# Fitting a minibinder to 2-hydroxychromene-2-carboxylate isomerase

The target is 2-hydroxychromene-2-carboxylate isomerase from Pseudomonadota: METVKFYFDPISPFAWLATKQIGRIEAAGVRVEMQPILFAAMLNAHGQKGPAEIPAKKELTFRDVMRQAKALGLRFAGPPGHPFNPLTALRMAGAIGDSGERKHFVTALFAAIWEDGLNPHDAAAIASVADRCGLNGAALLDAAGTPAVKQALADNTEQAIAAGIFGVPSFVYQGELFWGADRIDSLLRRIAGERIDDAQLAAFLAQPPLAQRR

The starting minibinder has 70 residues: SKEEMYERFEDVVDLIAEAIIQFPGDAEGILKFIREHGLDFSDEEKIEVLEKVYPRSLIAKKIIEELKSS

Predicted starting complex, target first:
């Protein structure tokens, strides 16, 4: 069965909304594998500030998130503060070896944070989410503090950057990147066999720009 | 002191990760944080982690240059 890699960070409300589409994606005959990465590190790779760092952009973003949640019948509580430190959650997710168990935990955690207002700095609350998923939350929390798990998150983040991933949520299918929850329909068409002319794209991208950029 | 446990980092990896989370895209903020909260670590240790963990980071490259120039 073919795999779609879903790169995420719990800090992203759009990654939360994208978790609600996992069922649609898997119904297309693929398996979704959750890939924890640190979004702040991706921003630094490209010398960029996140959308939450511009006040007007942050307001637009969360207004849009609330509108999309309403359209889906989802409760929006949001975390008790944004942005937040996602390391405990990301490291716990990375410590789960089984793909199905990781997907279940990550989906439940996004819902706990964004729909129920779980404080992502409350390690005991995150561990309780894991317990409700049939995992050992205390053991995962202990594992999240180990050098090996910390390094694995860093390695996965660097590998994602090297593969050309620059934001979350991102989906990779057969080496092709689809960035954003709003590109899931394009991903589904690609899984169904839609192709673009790669040679035409390469020729277009090889053209020198007509305008000088600063 | 023991009351500064939240500001004390067990290793340079956590120090730099926290700085990145606090000041994404802000090289000056990250450098200031690393200097203020990383007094237990040498500049060489900070540079080693920045090079190893963030090899493609434009921000990390700026921070490394500042650390080497001091």
């Amino acid at each position: 069965m073919e795999t779609v890699k879903f790169y995420f960070d719990p800090i992203s409300p759009f990654a939360w909304l994208a978790t609600k589409q996992i069922g649609r994606i898997e119904a297309a005959g693929v398996r979704v594998e959750m890939q924890p990465i640190l979004f702040a590190a991706m921003l630094n790779a490209h010398g960029q500030k996140g959308p939450a760092e511009i006040p007007a952009k942050k307001e637009l973003t969360f207004r849009d998130v609330m509108r999309q949640a309403k359209a889906l019948g989802l409760r929006f509580a949001g975390p008790p503060g944004h942005p937040f430190n996602p390391l405990t959650a990301l490291r716990m997710a990375g410590a789960i070896g089984d793909s199905g168990e990781r997907k279940h935990f990550v989906t439940a955690l996004f819902a706990a944070i964004w729909e129920d207002g779980l404080n992502p700095h409350d390690a005991a609350a995150i561990a309780s989410v894991a317990d409700r998923c049939g995992l050992n939350g205390a053991a995962l929390l202990d594992a999240a503090g180990t050098p090996a798990v910390k390094q694995a998150l860093a390695d996965n983040t660097e590998q994602a950057i090297a593969a050309g991933i620059f934001g979350v949520p991102s989906f990779v299918y057969q080496g092709e990147l689809f960035w954003g929850a709003d590109r899931i329909d394009s991903l589904l068409r690609r899984i169904a066999g839609e192709r673009i002319d790669d040679a035409q794209l390469a020729a277009f991208l090889a053209q020198p720009p007509l305008a000088q950029r600063r | 002191s023991k009351e500064e446990m939240y500001e004390r980092f067990e290793d340079v990896v956590d120090l730099i990760a926290e700085a990145i989370i606090q000041f994404p895209g802000d090289a000056e903020g990250i450098l200031k944080f690393i200097r203020e909260h990383g007094l237990d670590f040498s500049d060489e240790e900070k540079i080693e982690v920045l090079e190893k963990v963030y090899p493609r980071s434009l921000i990390a490259k700026k921070i490394i240059e500042e650390l080497k120039s001091s």

On the target, Leu38, Ala40 and Leu87 offer a nonpolar surface, accompanied by polar Asn44 and Asn85, basic Arg91 and Lys150, and acidic Glu158. The binder meets this site mainly through helix 1, the loop after it, and the loop entering helix 4.

All structures and binding outcomes here are computed, and none has been tested experimentally. Each step mutates the template, the best design so far, and only an improvement replaces it. Residues belong to the binder unless assigned to the target.

## Helix 1 and the loops

The first step sets I21F+P24Q against the template: the variant is predicted to bind more weakly. Ile21 rests against target Leu38, Asn85, Pro86 and Leu87, whereas Pro24 only grazes the surface. The variant cannot be placed reliably. Phenylalanine may be too bulky for the patch, but either mutation could be responsible.

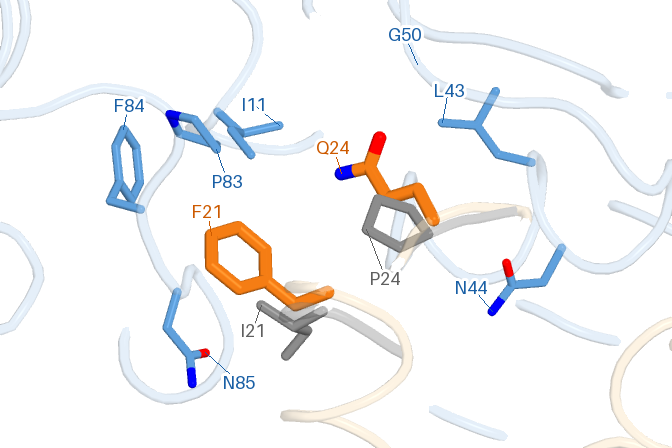
I21F+P24Q near target Asn44, Phe84 and Asn85, with old side chains gray, new ones orange and target residues blue. Each close-up shows one of several predicted models, with close polar atoms joined by dashes; some don't hold up in repeat predictions, and the text doesn't count them.

With I20M+S57V, predicted binding is on par with the template. Met20 trades target Ala40 for Ala41 and adds a backbone hydrogen bond to target Asn44. Val57 replaces serine's hydrogen bond with packing against target Asn44 and Ala45. Gains and losses may cancel, and neither mutation is kept.

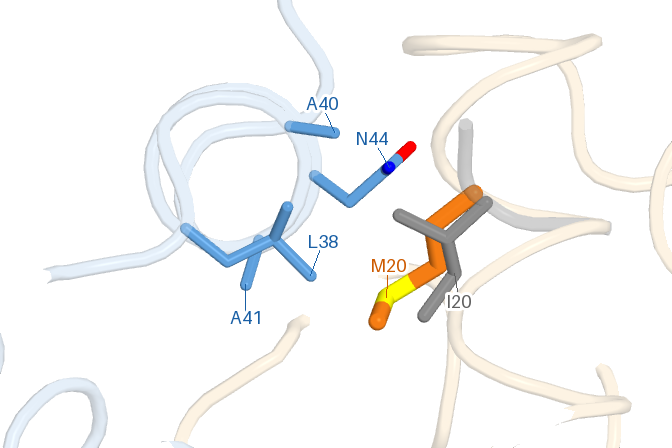
I20M beside target Ala40, Ala41 and Asn44.

P24T+I30Q is computed to be favorable and enters the template. Both positions previously made only glancing contact. Thr24 now lies against target Ala40 and Leu43, while Gln30 hydrogen-bonds to target Asn44, which an isoleucine side chain cannot do. Together these gains plausibly outweigh lost packing on target Ala41 and Pro86.

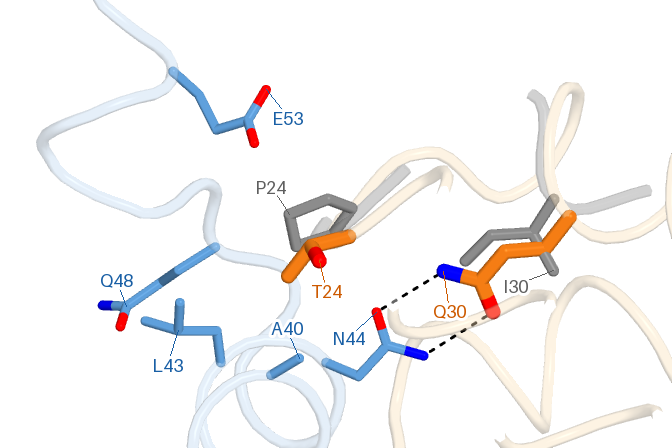
P24T+I30Q with target Ala40, Leu43 and Asn44.

The affinity of E18V+G25P is estimated to be far lower than the template's. Glu18 hydrogen-bonds to target Asn85, and the Gly25 backbone to target Asn44. Valine has no polar side chain, and proline restricts the backbone and lacks an amide hydrogen. Both bonds may therefore suffer, though no dependable model emerges to show it.

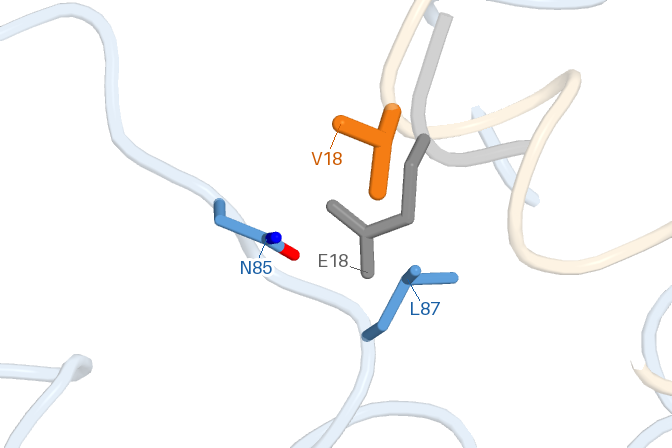
E18V, overlaid on the template's pose, near target Asn85 and Leu87.

Compared with the template, V13L+L58I is predicted to bind more tightly, and both mutations are kept. Val13 has no stable contact, whereas the longer Leu13 just reaches target Lys150, Gln151 and Ala154. Ile58 preserves leucine's backbone hydrogen bond to target Ala45 and its packing on target Ala45 and His46. Such small differences hardly explain the gain.

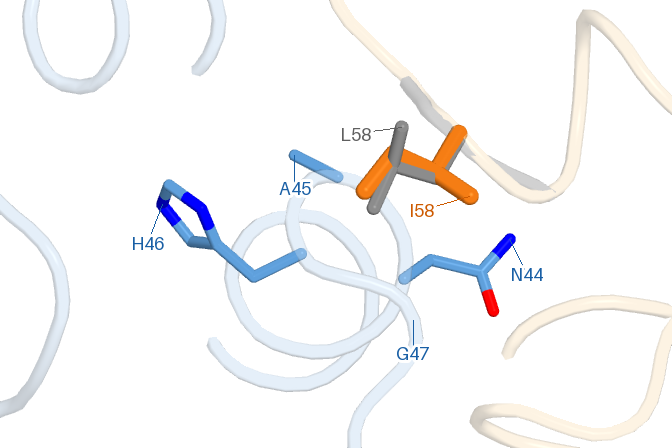
L58I beside target Ala45, His46 and Gly47.

## Helix 3, the following loop and other contact points

P55L+R56K is expected to leave the binder far looser than the template. Pro55 leans on target Glu158, while Arg56 forms a salt bridge with that residue and lies against target Ile161 and Ala162. The variant has no trustworthy placement. Losing proline's rigidity or arginine's broad guanidinium group could unsettle this loop, even with the charge preserved.

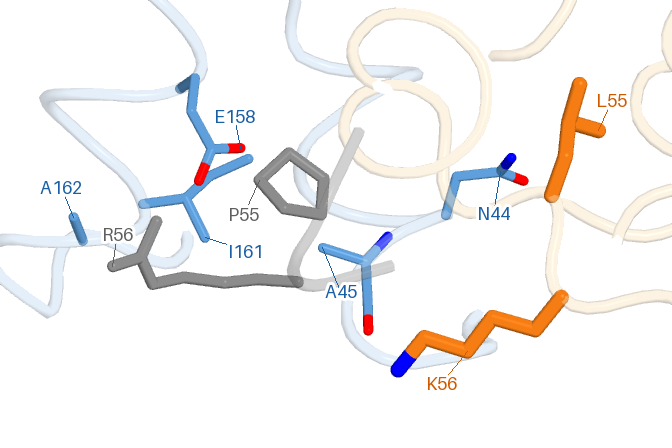
P55L+R56K, overlaid on the template's pose, near target Glu158, Ile161 and Ala162.

V53N has a favorable predicted effect and is carried forward. Val53 merely brushes target Ala154 and Glu158, but Asn53 hydrogen-bonds to target Gln151. Elsewhere, Asp11 and Leu13 engage target Lys150 as Tyr6 and Glu10 lose packing. The gain belongs to this single mutation, probably because an amide suits its polar neighbor.

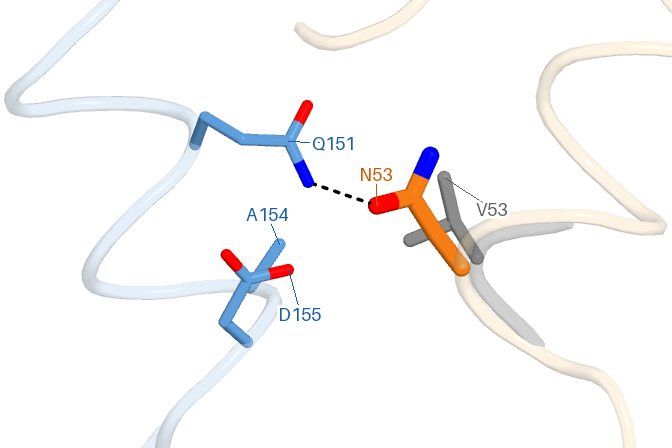
V53N with target Gln151, Ala154 and Asp155.

For P55H+S57H, estimated affinity falls far below the template's. Pro55 and Ser57 sit against target Glu158 and Ala45, respectively. Imidazole rings may crowd a loop built from such compact residues, but the variant's position is too uncertain to tell.

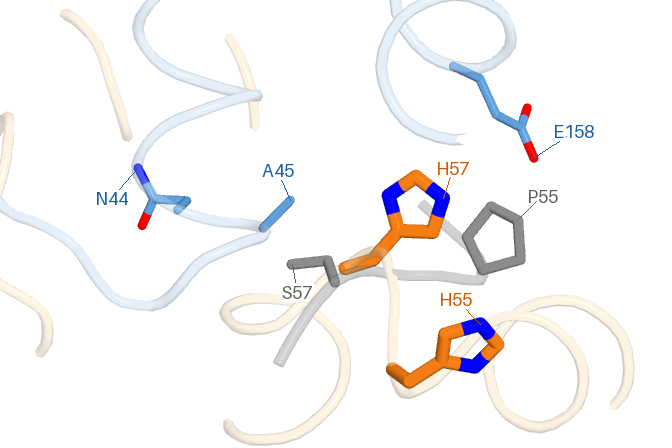
P55H+S57H near target Asn44, Ala45 and Glu158.

Set against the template, E10A+S57D is predicted to bind more tightly and replaces it. Glu10 only skims target Lys150, whereas Ala10 makes nonpolar contact with target Pro147. Asp57 retains serine's contact with target Ala45 and adds packing and a hydrogen bond to target Asn44, whose amide is a natural partner for a carboxylate. Leu13 and Ala17 also gain packing, although Asp11 loses its salt bridge. Either mutation may supply the benefit.

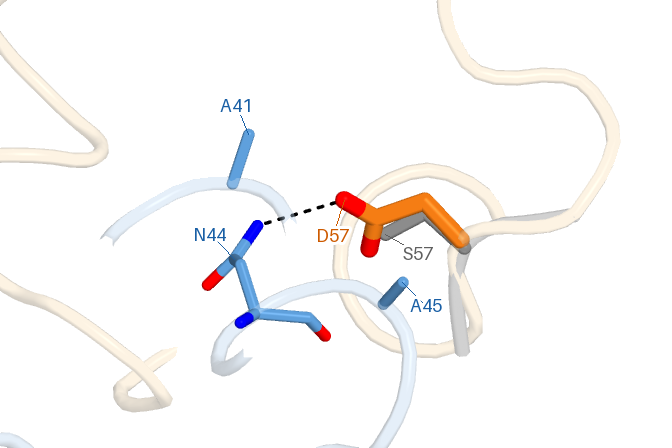
S57D beside target Ala41, Asn44 and Ala45.

With T24I+D57Y, modelled binding is far looser than the template's. Thr24 contacts target Ala40 and Leu43, and Asp57 bonds to target Asn44; the variant yields no credible complex. As with histidine earlier, a ring at position 57 may be too large, though neither is tested alone.

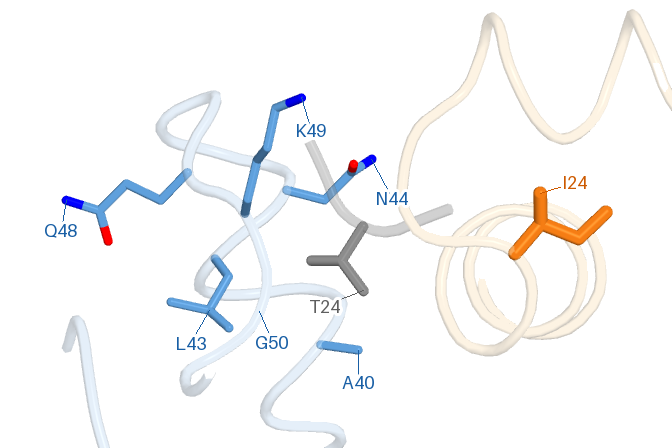
T24I, overlaid on the template's pose, near target Ala40, Leu43 and Asn44.

## The face of helix 1 and the start of helix 4

L13Y+A17M is computed to be strongly unfavorable. Tyr13 keeps leucine's contacts with target Lys150 and Ala154 but loses target Gln151. Met17 adds target Leu38 to alanine's contact with target Leu87, while Arg56 leaves target Ile161. The larger side chains may prop the helix away, although the contacts alone do not explain so large a drop.

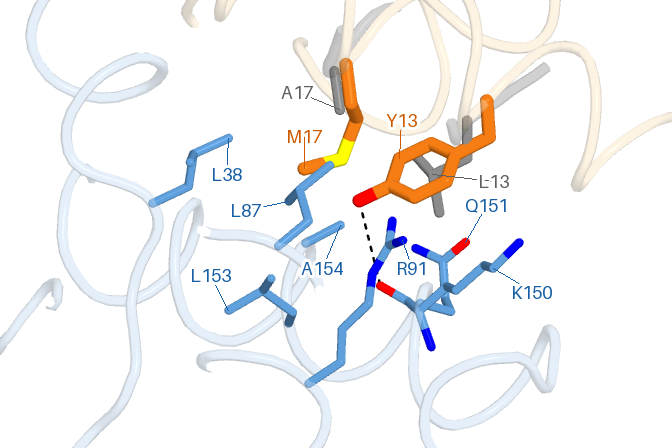
L13Y+A17M among target Leu38, Leu87, Lys150 and Ala154.

The affinity of D14S+I59Y is estimated to be much lower than the template's. Neutral Ser14 cannot reproduce aspartate's salt bridges to target Arg91 and Lys150, and Tyr59 loses isoleucine's hold on target Asn44 and Gly47. The whole binder shifts, and the salt bridge from Arg56 to target Glu158 also breaks, suggesting that these anchors depend on one another.

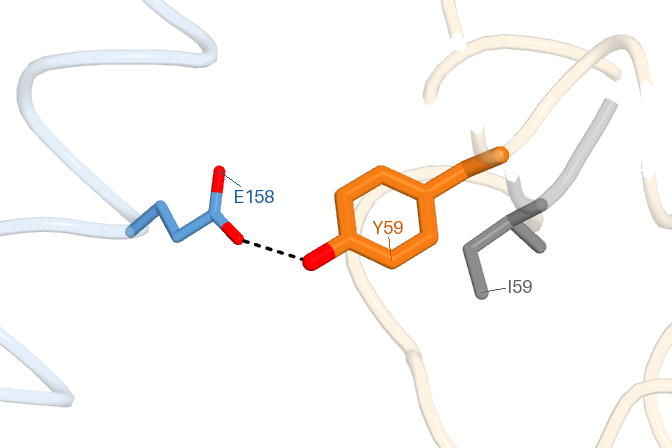
I59Y and target Glu158, with the template overlaid on the new pose.

Relative to the template, R56K+I59L is predicted to bind more weakly. Leu59 meets target Asn44 and Gly47 as isoleucine does. Lys56, however, gives up arginine's salt bridge and packing, and only grazes target Ala45 and Ala162. This points to position 56, where positive charge alone seems insufficient.

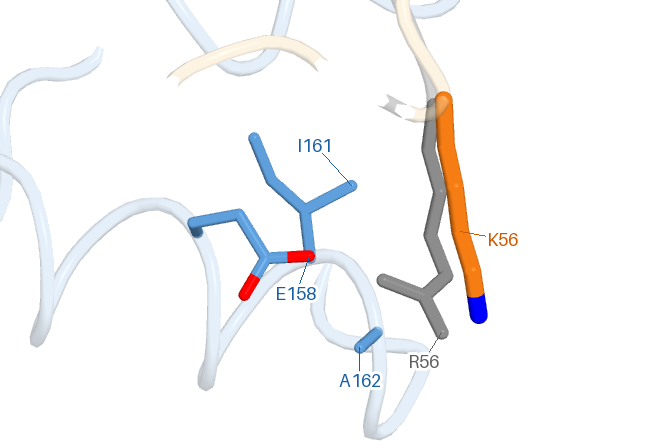
R56K with target Glu158, Ile161 and Ala162.

I20Y is expected to loosen binding compared with the template. Tyr20 stays on target Asn44 but exchanges target Ala40 for Ala41, and Thr24 also loses target Ala40. Methionine makes a similar exchange without net cost alongside S57V, so the rigid ring may be the difficulty.

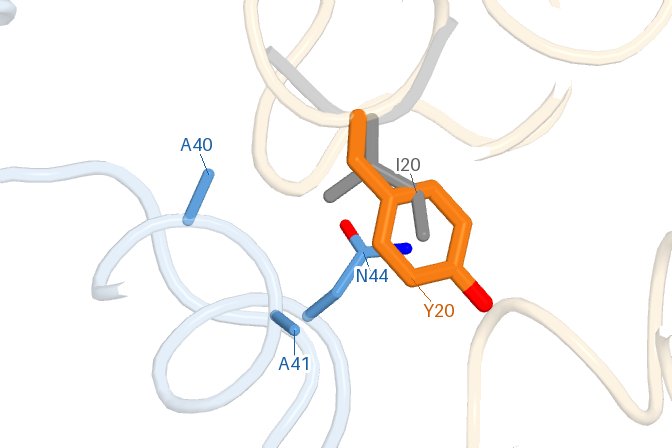
I20Y beside target Ala40, Ala41 and Asn44.

D14W+I59L is strongly unfavorable in the prediction. Tryptophan puts a large, uncharged ring where Asp14 pairs with target Arg91 and Lys150, and no reliable binding mode remains. Because Leu59 preserves isoleucine's contacts in an earlier step, losing the aspartate is the likelier cause.

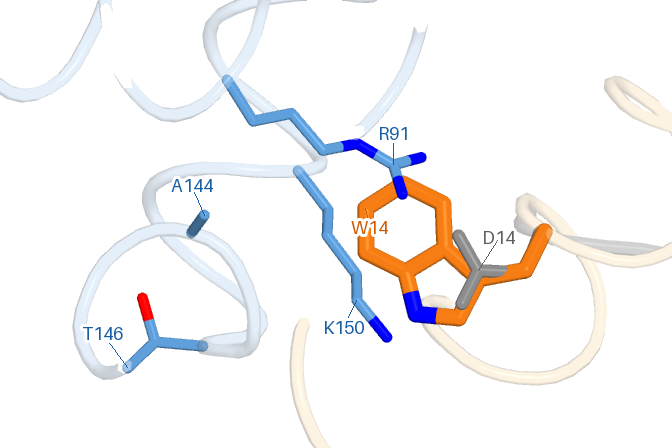
D14W, overlaid on the template's pose, near target Arg91 and Lys150.

The estimated affinity of L13S+F23H is close to that of the template, which stays unchanged. Ser13 loses leucine's packing on target Lys150, Gln151 and Ala154, while His23, like phenylalanine, scarcely reaches target Asn44. Ala17 leaves target Leu87, but Asn53 gains target Ala154. The leucine's contacts thus appear dispensable here.

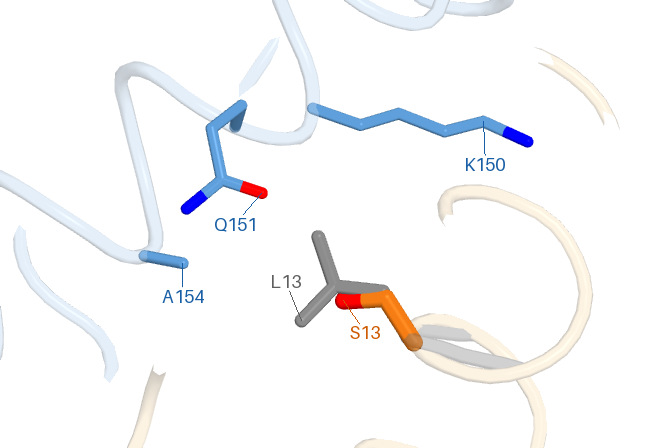
L13S near target Lys150, Gln151 and Ala154.

## The interface as a whole

The best design carries E10A+V13L+P24T+I30Q+V53N+S57D+L58I, has a confidently modelled interface, and is predicted to bind far better than the starting design.

Its sequence is: SKEEMYERFADVLDLIAEAIIQFTGDAEGQLKFIREHGLDFSDEEKIEVLEKNYPRDIIAKKIIEELKSS

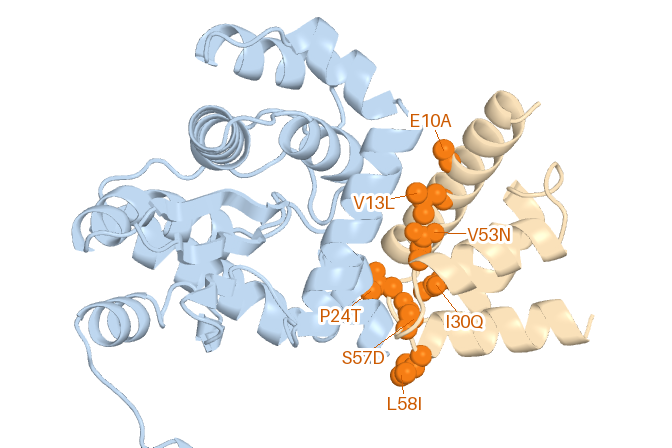
The final complex, with the target pale blue, the binder pale orange and side chains that differ from the start as orange spheres.

The predictions favor keeping two charged anchors: Asp14 against target Arg91 and Lys150, and Arg56 against target Glu158. They also favor hydrogen-bond partners for the target's amides, with Gln30, Asp57 and the Gly25 backbone surrounding target Asn44, and Asn53 meeting target Gln151. Of the retained mutations, only V53N is supported in isolation.

For packing, the models prefer small or aliphatic side chains: Ala10, Ala17, Ile20 and Ile21 on helix 1, Thr24 and Pro55 in the loops, and Ile58 and Ile59 on helix 4. Position 13 appears to tolerate leucine or serine. The predictions argue against replacing either charged anchor, even arginine with lysine, and against adding aromatic rings at close contacts, although only position 20 shows that penalty on its own.